# Mutating a nanobody against a DUF433 domain-containing protein

The target is a DUF433 domain-containing protein from Cyanophyceae: MNAKLVESLVQAIESLPPEDYALFQEQLATRSVQKTPGVCGGHARIRSTRIPIWTLISLQHQGADDNELLHNFPGLTPSDLTVARAYYASHAEEIDSAIADIHDSEVPGEEEKTSQILTITQN

The starting nanobody (both chains are numbered sequentially): QVQLQESGGGLVQAGDSLRLSCTTSGSTFRILPVGWFRQAPGEEREFGASIEYGGSTNYADSVKGRFTISRDNAKNTVYLQMNSLKAEDTAVYYCAAAGYFTDPDHENYDYWGQGTQVTVSS

Predicted complex (target, then binder):
Amino acid sequence: MNAKLVESLVQAIESLPPEDYALFQEQLATRSVQKTPGVCGGHARIRSTRIPIWTLISLQHQGADDNELLHNFPGLTPSDLTVARAYYASHAEEIDSAIADIHDSEVPGEEEKTSQILTITQN
Amino acid sequence: QVQLQESGGGLVQAGDSLRLSCTTSGSTFRILPVGWFRQAPGEEREFGASIEYGGSTNYADSVKGRFTISRDNAKNTVYLQMNSLKAEDTAVYYCAAAGYFTDPDHENYDYWGQGTQVTVSS
């Protein structure tokens, strides 16, 4: 833990003019989202986690509040939820399409896919 | 981790009703989509119904109008109300939870219960 470094960073950030503070926030949010081929289907995800932004947004649309999300995704932080919402605000079509693609899975077709793996144990 | 346990199966007569329960546990249970599947002897497992966190449902045509899936997130329980049962509804019924919220590369149901037998006599 480096409390003095953190303190110094906070003071520097608070000293930024309004336009530079906005740029700092934008750059920080952009770096907190990753897209990696082969990880989470290539969808935008929180930091280096396996938590896609579309999952968080989909649950929020379904009525989950922040406490529900933080409880059910260990390691998720309030800052991560802020990042997810900011990303959605500027990439709504991308995220809405990802949600729609998952929900467009036809019910009989899903069962055919699930037959490939049958497990009753948890890792 | 997600653990699933079905209950409520049994022997009934055609035209009767049964209510199946699926109690699940784990840190992500209440946010997972849950489905009911069934497997008759000598047949492949087939989808019956599913429900999402927010209550949106899907039904197979063979059960639409007769079966109702619901969930009580406070009790970590998903129900399948089966009305107007027919002999062809005889099967082992399984509840399953989708794993894509914890591993989004899995678009299929990854967690399955042991199953509960439903037998409908004519």
């Amino acid at each position: 833990m480096n409390a003095k470094l953190v303190e110094s960073l906070v003071q520097a950030i608070e000293s930024l003019p309004p336009e530079d503070y906005a740029l700092f926030q934008e750059q920080l949010a952009t770096r907190s989202v990753q897209k990696t081929p082969g990880v989470c289907g290539g969808h935008a995800r929180i930091r280096s986690t396996r938590i896609p932004i579309w999952t968080l947004i989909s649950l929020q649309h379904q009525g989950a509040d922040d406490n529900e999300l933080l409880h059910n995704f260990p390691g998720l932080t309030p800052s991560d939820l802020t990042v997810a919402r900011a990303y959605y605000a500027s990439h709504a079509e991308e995220i809405d399409s990802a949600i729609a693609d998952i929900h467009d899975s036809e019910v009989p077709g899903e069962e055919e896919k699930t037959s490939q793996i049958l497990t009753i144990t948890q890792n | 981790q997600v653990q699933l346990q079905e209950s409520g199966g049994g022997l009934v007569q055609a035209g009767d009703s049964l209510r199946l329960s699926c109690t699940t546990s784990g840190s992500t249970f209440r946010i997972l989509p849950v489905g009911w599947f069934r497997q008759a002897p000598g047949e492949e497992r087939e989808f019956g119904a599913s429900i999402e966190y927010g209550g949106s449902t899907n039904y197979a045509d063979s059960v639409k109008g007769r079966f109702t899936i619901s969930r009580d997130n406070a009790k970590n329980t998903v129900y399948l109300q089966m009305n107007s049962l027919k002999a062809e509804d005889t099967a082992v019924y399984y509840c399953a939870a989708a794993g894509y919220f914890t591993d989004p590369d899995h678009e299929n149901y990854d967690y399955w219960g042991q199953g509960t037998q439903v037998t409908v006599s004519s």

All structures and changes in binding here come from prediction, not measurement.

## G35R and S50R

Problem: Could G35R and S50R cost the binder some of its predicted grip?

Solution: No, the modelled grip tightens greatly. The binder's Gly35 and Ser50 had no steady contacts. Now its Arg50 lies against the target's Glu106 and Val107 and forms a salt bridge with Glu106, which Arg35 grazes. The pose shifts and the binder's Glu52 loses its hydrogen bond to the target's His103, but pairing long, positive side chains with an acidic one probably outweighs that. This mutant becomes the reference.

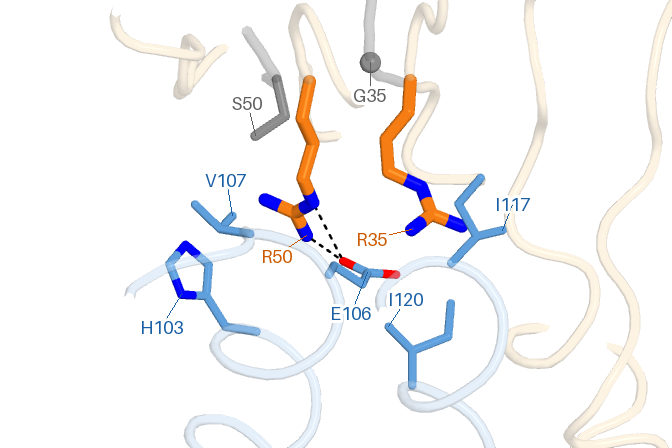
S50R and G35R near the target's His103, Glu106 and Val107, with old side chains gray, new ones orange and target residues blue. Dashes in these pictures mark polar contacts in a single prediction; a bond that most other predictions lack is treated as absent in the text.

## N58M, Y100F and D105W

Problem: Would N58M, Y100F and D105W strengthen predicted binding?

Solution: No, they weaken it sharply. In a shifted pose, binder position 58 moves from the target's Val107 to Pro108. Phe100 lacks the hydroxyl for Tyr100's hydrogen bond to the target's Glu106, and Trp105 cannot keep Asp105's salt bridge to the target's Arg50. The reference stays.

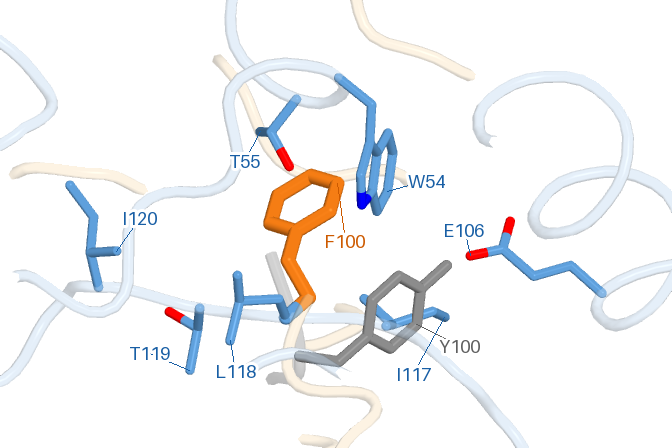
Y100F with the target's Trp54, Thr55 and Glu106.

## Y53N and P104K

Problem: Is the Y53N, P104K mutant predicted to bind more strongly?

Solution: No, it appears far weaker, with no reliable placement on the target. The binder's Tyr53 lay against the target's Leu59, Gln62, Ala64 and Glu68, and Pro104 against Cys40 and Pro52. Small, polar asparagine and flexible, charged lysine may be poor substitutes for these rings.

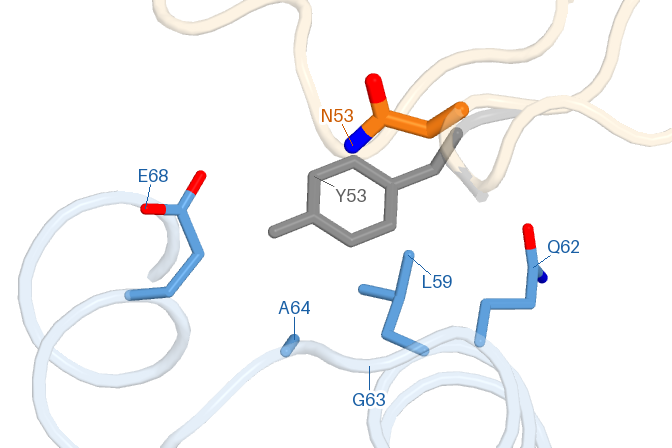
Y53N, laid onto the reference pose, beside the target's Leu59, Gln62 and Glu68.

## R30S, F101N and D105K

Problem: What's the predicted binding outcome of R30S, F101N and D105K?

Solution: A large reduction, leaving the pose uncertain. The binder gives up Arg30's salt bridge to the target's Glu68 and the Phe101 ring that covered Trp54, Thr55 and Leu59. Lys105 also reverses the charge that paired with the target's Arg50, inviting repulsion.

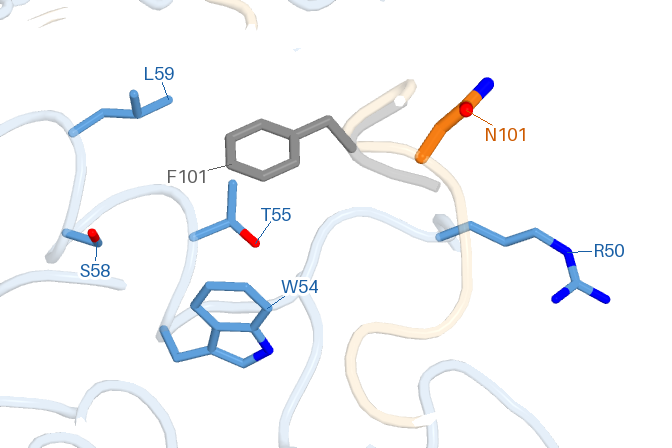
F101N with the target's Trp54, Thr55 and Leu59.

## R35M and Y100T

Problem: Will the modelled target be bound less tightly after R35M and Y100T?

Solution: Yes, less tightly. The binder's Tyr100 rested on the target's Trp54 and Ile102 and hydrogen-bonded to Glu106. Short Thr100 only brushes the first two. Met35 still grazes the target's Glu106, but without a complementary charge.

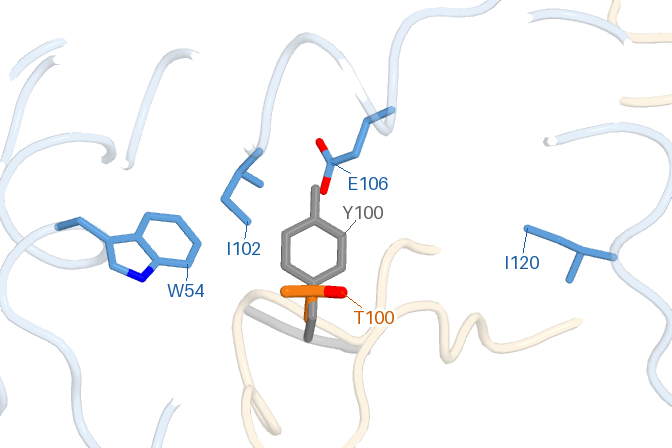
Y100T with the target's Trp54, Ile102 and Glu106.

## R50M, Y53G and D110Y

Problem: Could R50M, Y53G and D110Y loosen the predicted grip?

Solution: Yes, severely, and no dependable pose emerges. Neutral Met50 cannot form a salt bridge with the target's Glu106, and Gly53 has no side chain to cover Leu59 and Gln62. The binder's Asp110 only skimmed the target's Ile117, so its replacement is harder to interpret.

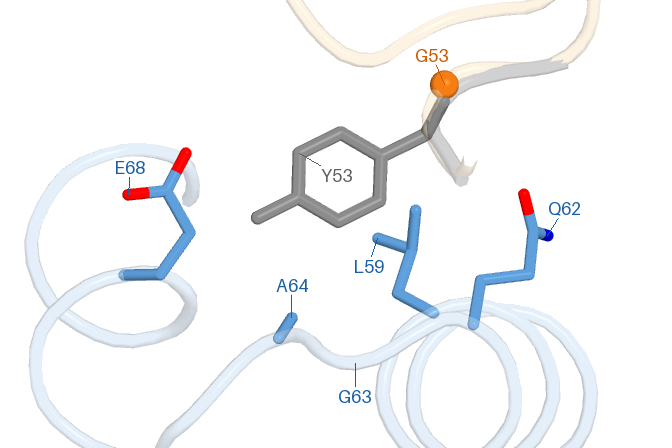
Y53G, laid onto the reference pose, beside the target's Leu59, Gln62 and Ala64.

## F101E and D105W

Problem: Would F101E and D105W strengthen the modelled grip?

Solution: No, they weaken it. The binder shifts, and neither new residue holds a steady contact. Glutamate's charge probably suits the target's largely nonpolar Trp54 and Leu59 patch poorly, while Trp105 forfeits aspartate's bonds to the target's Arg50 and Cys40 backbone.

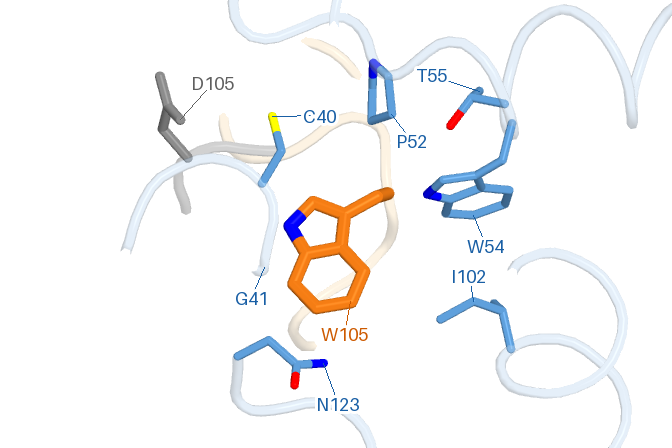
D105W, with the old binder laid onto the new pose, near the target's Cys40, Gly41 and Pro52.

## I31P and Y100D

Problem: Is the I31P, Y100D mutant predicted to bind more strongly?

Solution: No, it appears much weaker and has no convincing pose. The binder's Ile31 nestled against the target's Leu59, Asn72 and Phe73, and proline may distort its loop. Asp100 replaces a ring with a negative charge near the target's acidic Glu106.

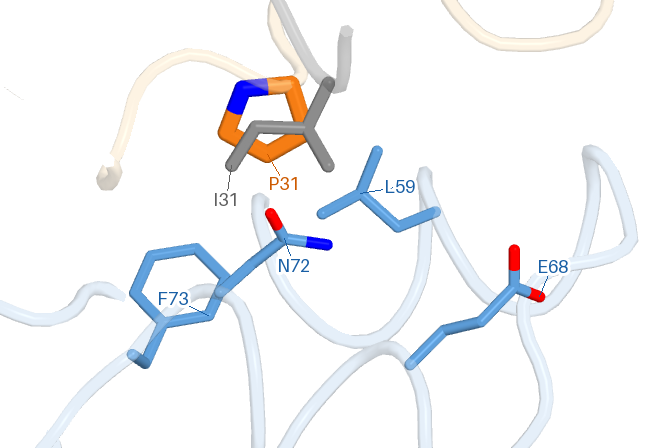
I31P with the target's Leu59, Asn72 and Phe73.

## R50Y and Y100V

Problem: What's the computed binding outcome of R50Y and Y100V?

Solution: A reduction. In a shifted pose, the binder's Tyr50 still touches the target's Val107, and Val100 still touches Trp54 and Ile102. Both positions lose their bonds to the target's Glu106, however, suggesting that nonpolar contact alone does not compensate.

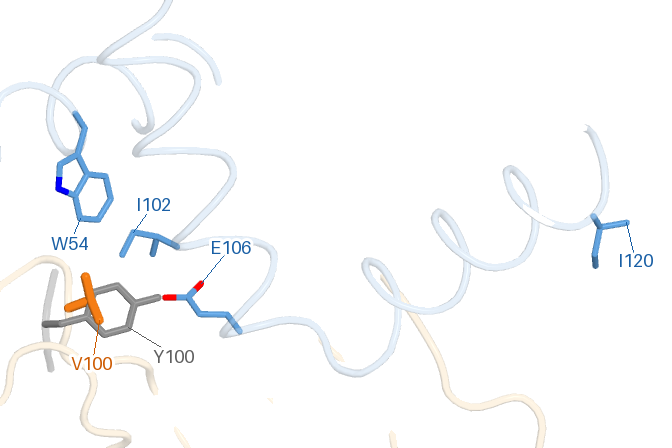
Y100V with the target's Trp54, Ile102 and Glu106.

## S27G, Y100F and F101I

Problem: Will the target be held less tightly, by prediction, after S27G, Y100F and F101I?

Solution: Yes, less tightly. The binder shifts, and Gly27 drops serine's faint contact with the target's Asn72. Phe100 keeps the target's Trp54 but loses Ile102 and Glu106, while Ile101 trades Trp54 for Phe73. Thinner coverage around Trp54 may be responsible.

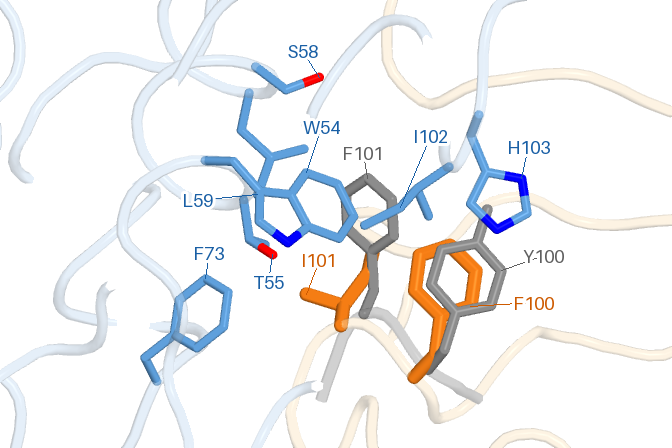
F101I and Y100F with the target's Trp54, Leu59, Phe73 and Ile102.

## P33V, R35F and D105S

Problem: Could P33V, R35F and D105S cost the binder some predicted grip?

Solution: Yes, a great deal, and its position becomes uncertain. The binder's Pro33 lay against the target's Glu106, with Arg35 nearby. Changing both may disturb that site, while neutral Ser105 removes the salt bridge to the target's Arg50.

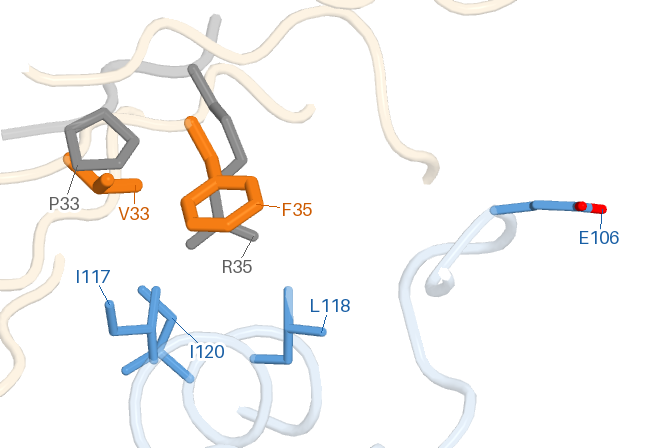
R35F and P33V with the target's Glu106 and Ile117.

## T28D, Y53S and F101V

Problem: Would T28D, Y53S and F101V strengthen computed binding?

Solution: No, they weaken it greatly, leaving no trustworthy pose. The binder's Thr28 only brushed the target's Asn72. The likelier cause is shrinking Tyr53 and Phe101, two rings that both rested on the target's Leu59.

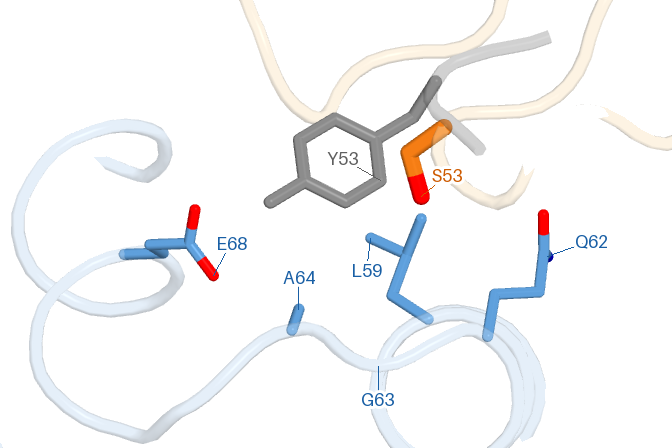
Y53S with the target's Leu59, Gln62 and Glu68.

## I31L, Y53M and F101L

Problem: Is the I31L, Y53M, F101L mutant predicted to bind more strongly?

Solution: No, it appears far weaker and cannot be placed reliably. All three original binder residues touched the target's Leu59. Their replacements are hydrophobic too, so this patch seems to need particular shapes as well.

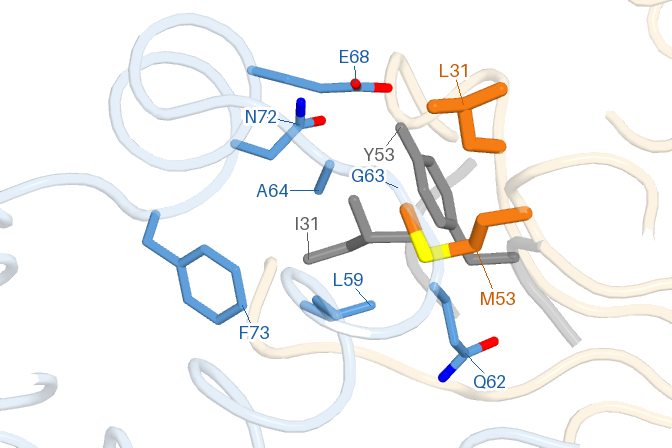
Y53M and I31L with the target's Leu59, Gln62 and Phe73.

## P104F and D105P

Problem: What's the predicted binding outcome of P104F and D105P?

Solution: A reduction. The binder's Pro104 and Asp105 held the target's Cys40, Pro52 and Arg50 between them, but their replacements make no lasting contact and the pose shifts. Moving the proline may reshape this CDR3 loop, which also loses a negative charge.

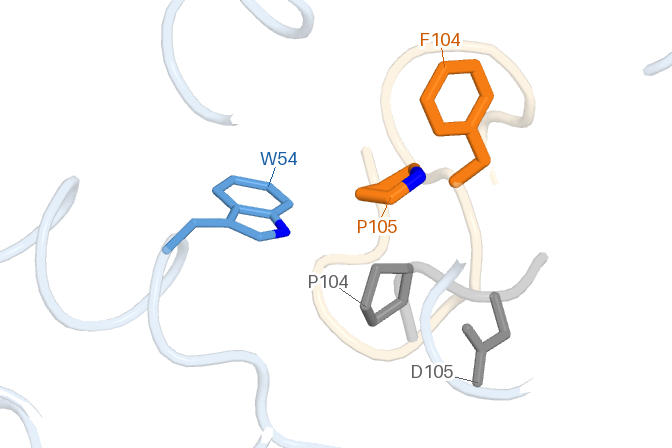
P104F and D105P, with the old binder laid onto the new pose, and the target's Trp54.

## S27N, R30N and F101W

Problem: Will the modelled target be bound less tightly after S27N, R30N and F101W?

Solution: No, far more tightly. In a shifted pose, the binder's Trp101 keeps phenylalanine's contacts with the target's Trp54, Thr55 and Leu59 and adds Ser58 and Ile102. It also makes a backbone hydrogen bond with Thr55 and hydrogen-bonds to Glu106, as the binder's Tyr100 stops doing so.

Asn27 grazes the target's Asn72 as serine did, and Asn30 gives up the salt bridge to Glu68. Tryptophan's larger ring and NH donor plausibly explain the gain, though no mutant isolates it. This mutant becomes the reference.

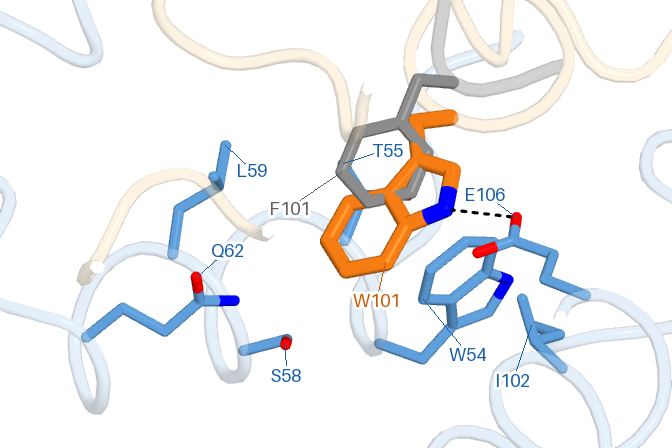
F101W with the target's Trp54, Thr55, Ser58, Leu59, Ile102 and Glu106.

## E52S, Y100Q and T102S

Problem: Could E52S, Y100Q and T102S loosen the predicted grip?

Solution: Yes, drastically, with no dependable pose. The binder's Glu52 touched the target's Gln62, Tyr100 touched Trp54 and Ile102, and Thr102 touched Phe73. Each replacement is smaller and probably offers too little surface. The reference stays.

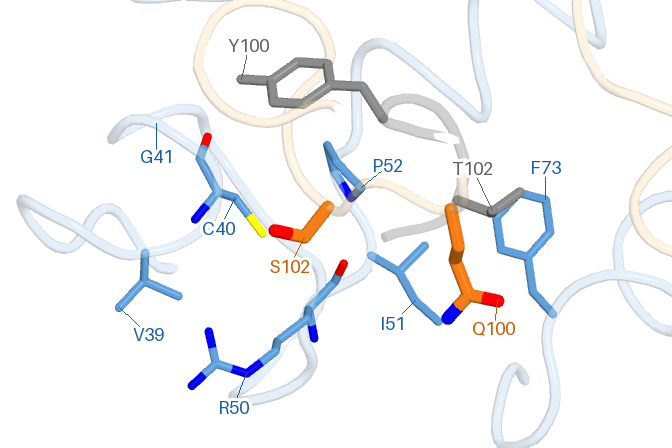
Y100Q and T102S, laid onto the reference pose, with the target's Arg50, Pro52 and Phe73.

## I31P, R50L and Y53F

Problem: Would I31P, R50L and Y53F strengthen modelled binding?

Solution: No, they weaken it sharply, and the pose is unresolved. Pro31 replaces the binder's isoleucine against the target's Leu59 and Phe73, and Leu50 cannot pair with Glu106. Phe53 lacks the hydroxyl for the hydrogen bond that Tyr53 makes to the target's Glu68 in the current reference.

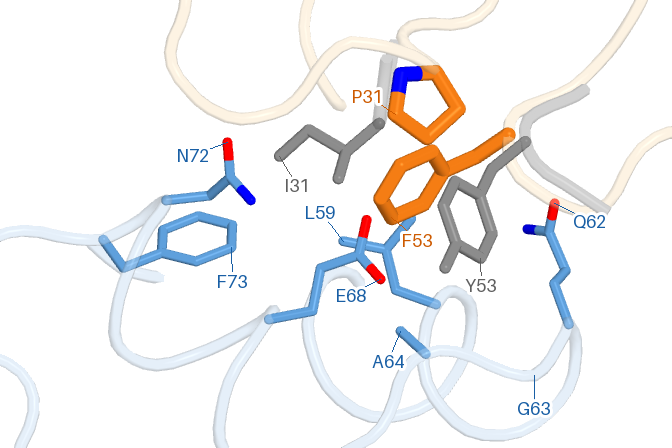
Y53F and I31P, laid onto the reference pose, with the target's Leu59, Glu68 and Phe73.

## Y53F, W101D and H106E

Problem: Is the Y53F, W101D, H106E mutant predicted to bind more strongly?

Solution: No, it appears much weaker, without a credible pose. Besides losing Tyr53's hydroxyl, the binder swaps broad Trp101 for a small acid that could repel the target's Glu106. The binder's His106 had no steady contact, so contacts say little about that mutation.

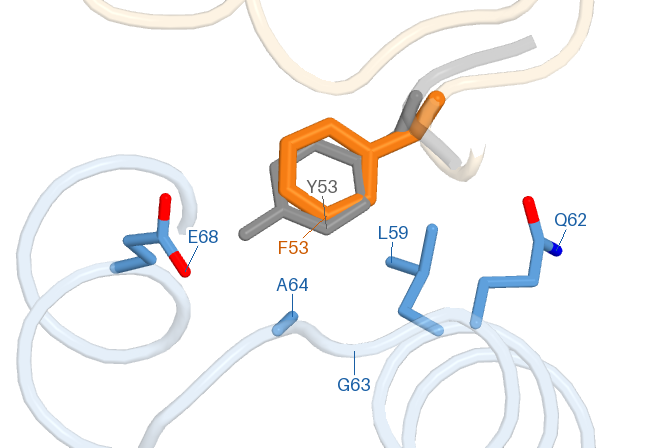
Y53F with the target's Leu59, Gln62 and Glu68.

## What this target wants

The best design carries S27N, R30N, G35R, S50R and F101W, and is predicted to bind far better than the start, with a confidently modelled interface: QVQLQESGGGLVQAGDSLRLSCTTSGNTFNILPVRWFRQAPGEEREFGARIEYGGSTNYADSVKGRFTISRDNAKNTVYLQMNSLKAEDTAVYYCAAAGYWTDPDHENYDYWGQGTQVTVSS

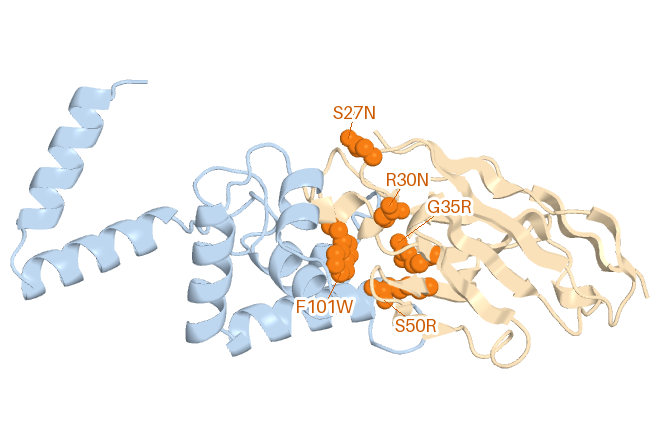
The final complex, with the target pale blue, the binder pale orange and side chains that differ from the start as orange spheres.

Since mutations always came in groups, each position's role is inferred. The predictions favor large aromatics on the target's helices: binder Trp101 across Trp54, Thr55, Leu59 and Ile102, Tyr100 beside it, and Tyr53 between Leu59, Gln62 and Glu68. The binder's Ile31 adds nonpolar contact with the target's Leu59 and Phe73.

They also favor matched charges, with binder Arg35 and Arg50 at the target's Glu106, and binder Asp105 at the target's Arg50, while binder Pro104 rests on the target's Cys40 and Pro52. The salt bridge from binder position 30 appears dispensable.

Avoid shrinking the binder's aromatics, placing acids at 100 or 101, putting proline at 31, or removing the charges at 35, 50 and 105. Every mutant that did so is predicted to bind more weakly.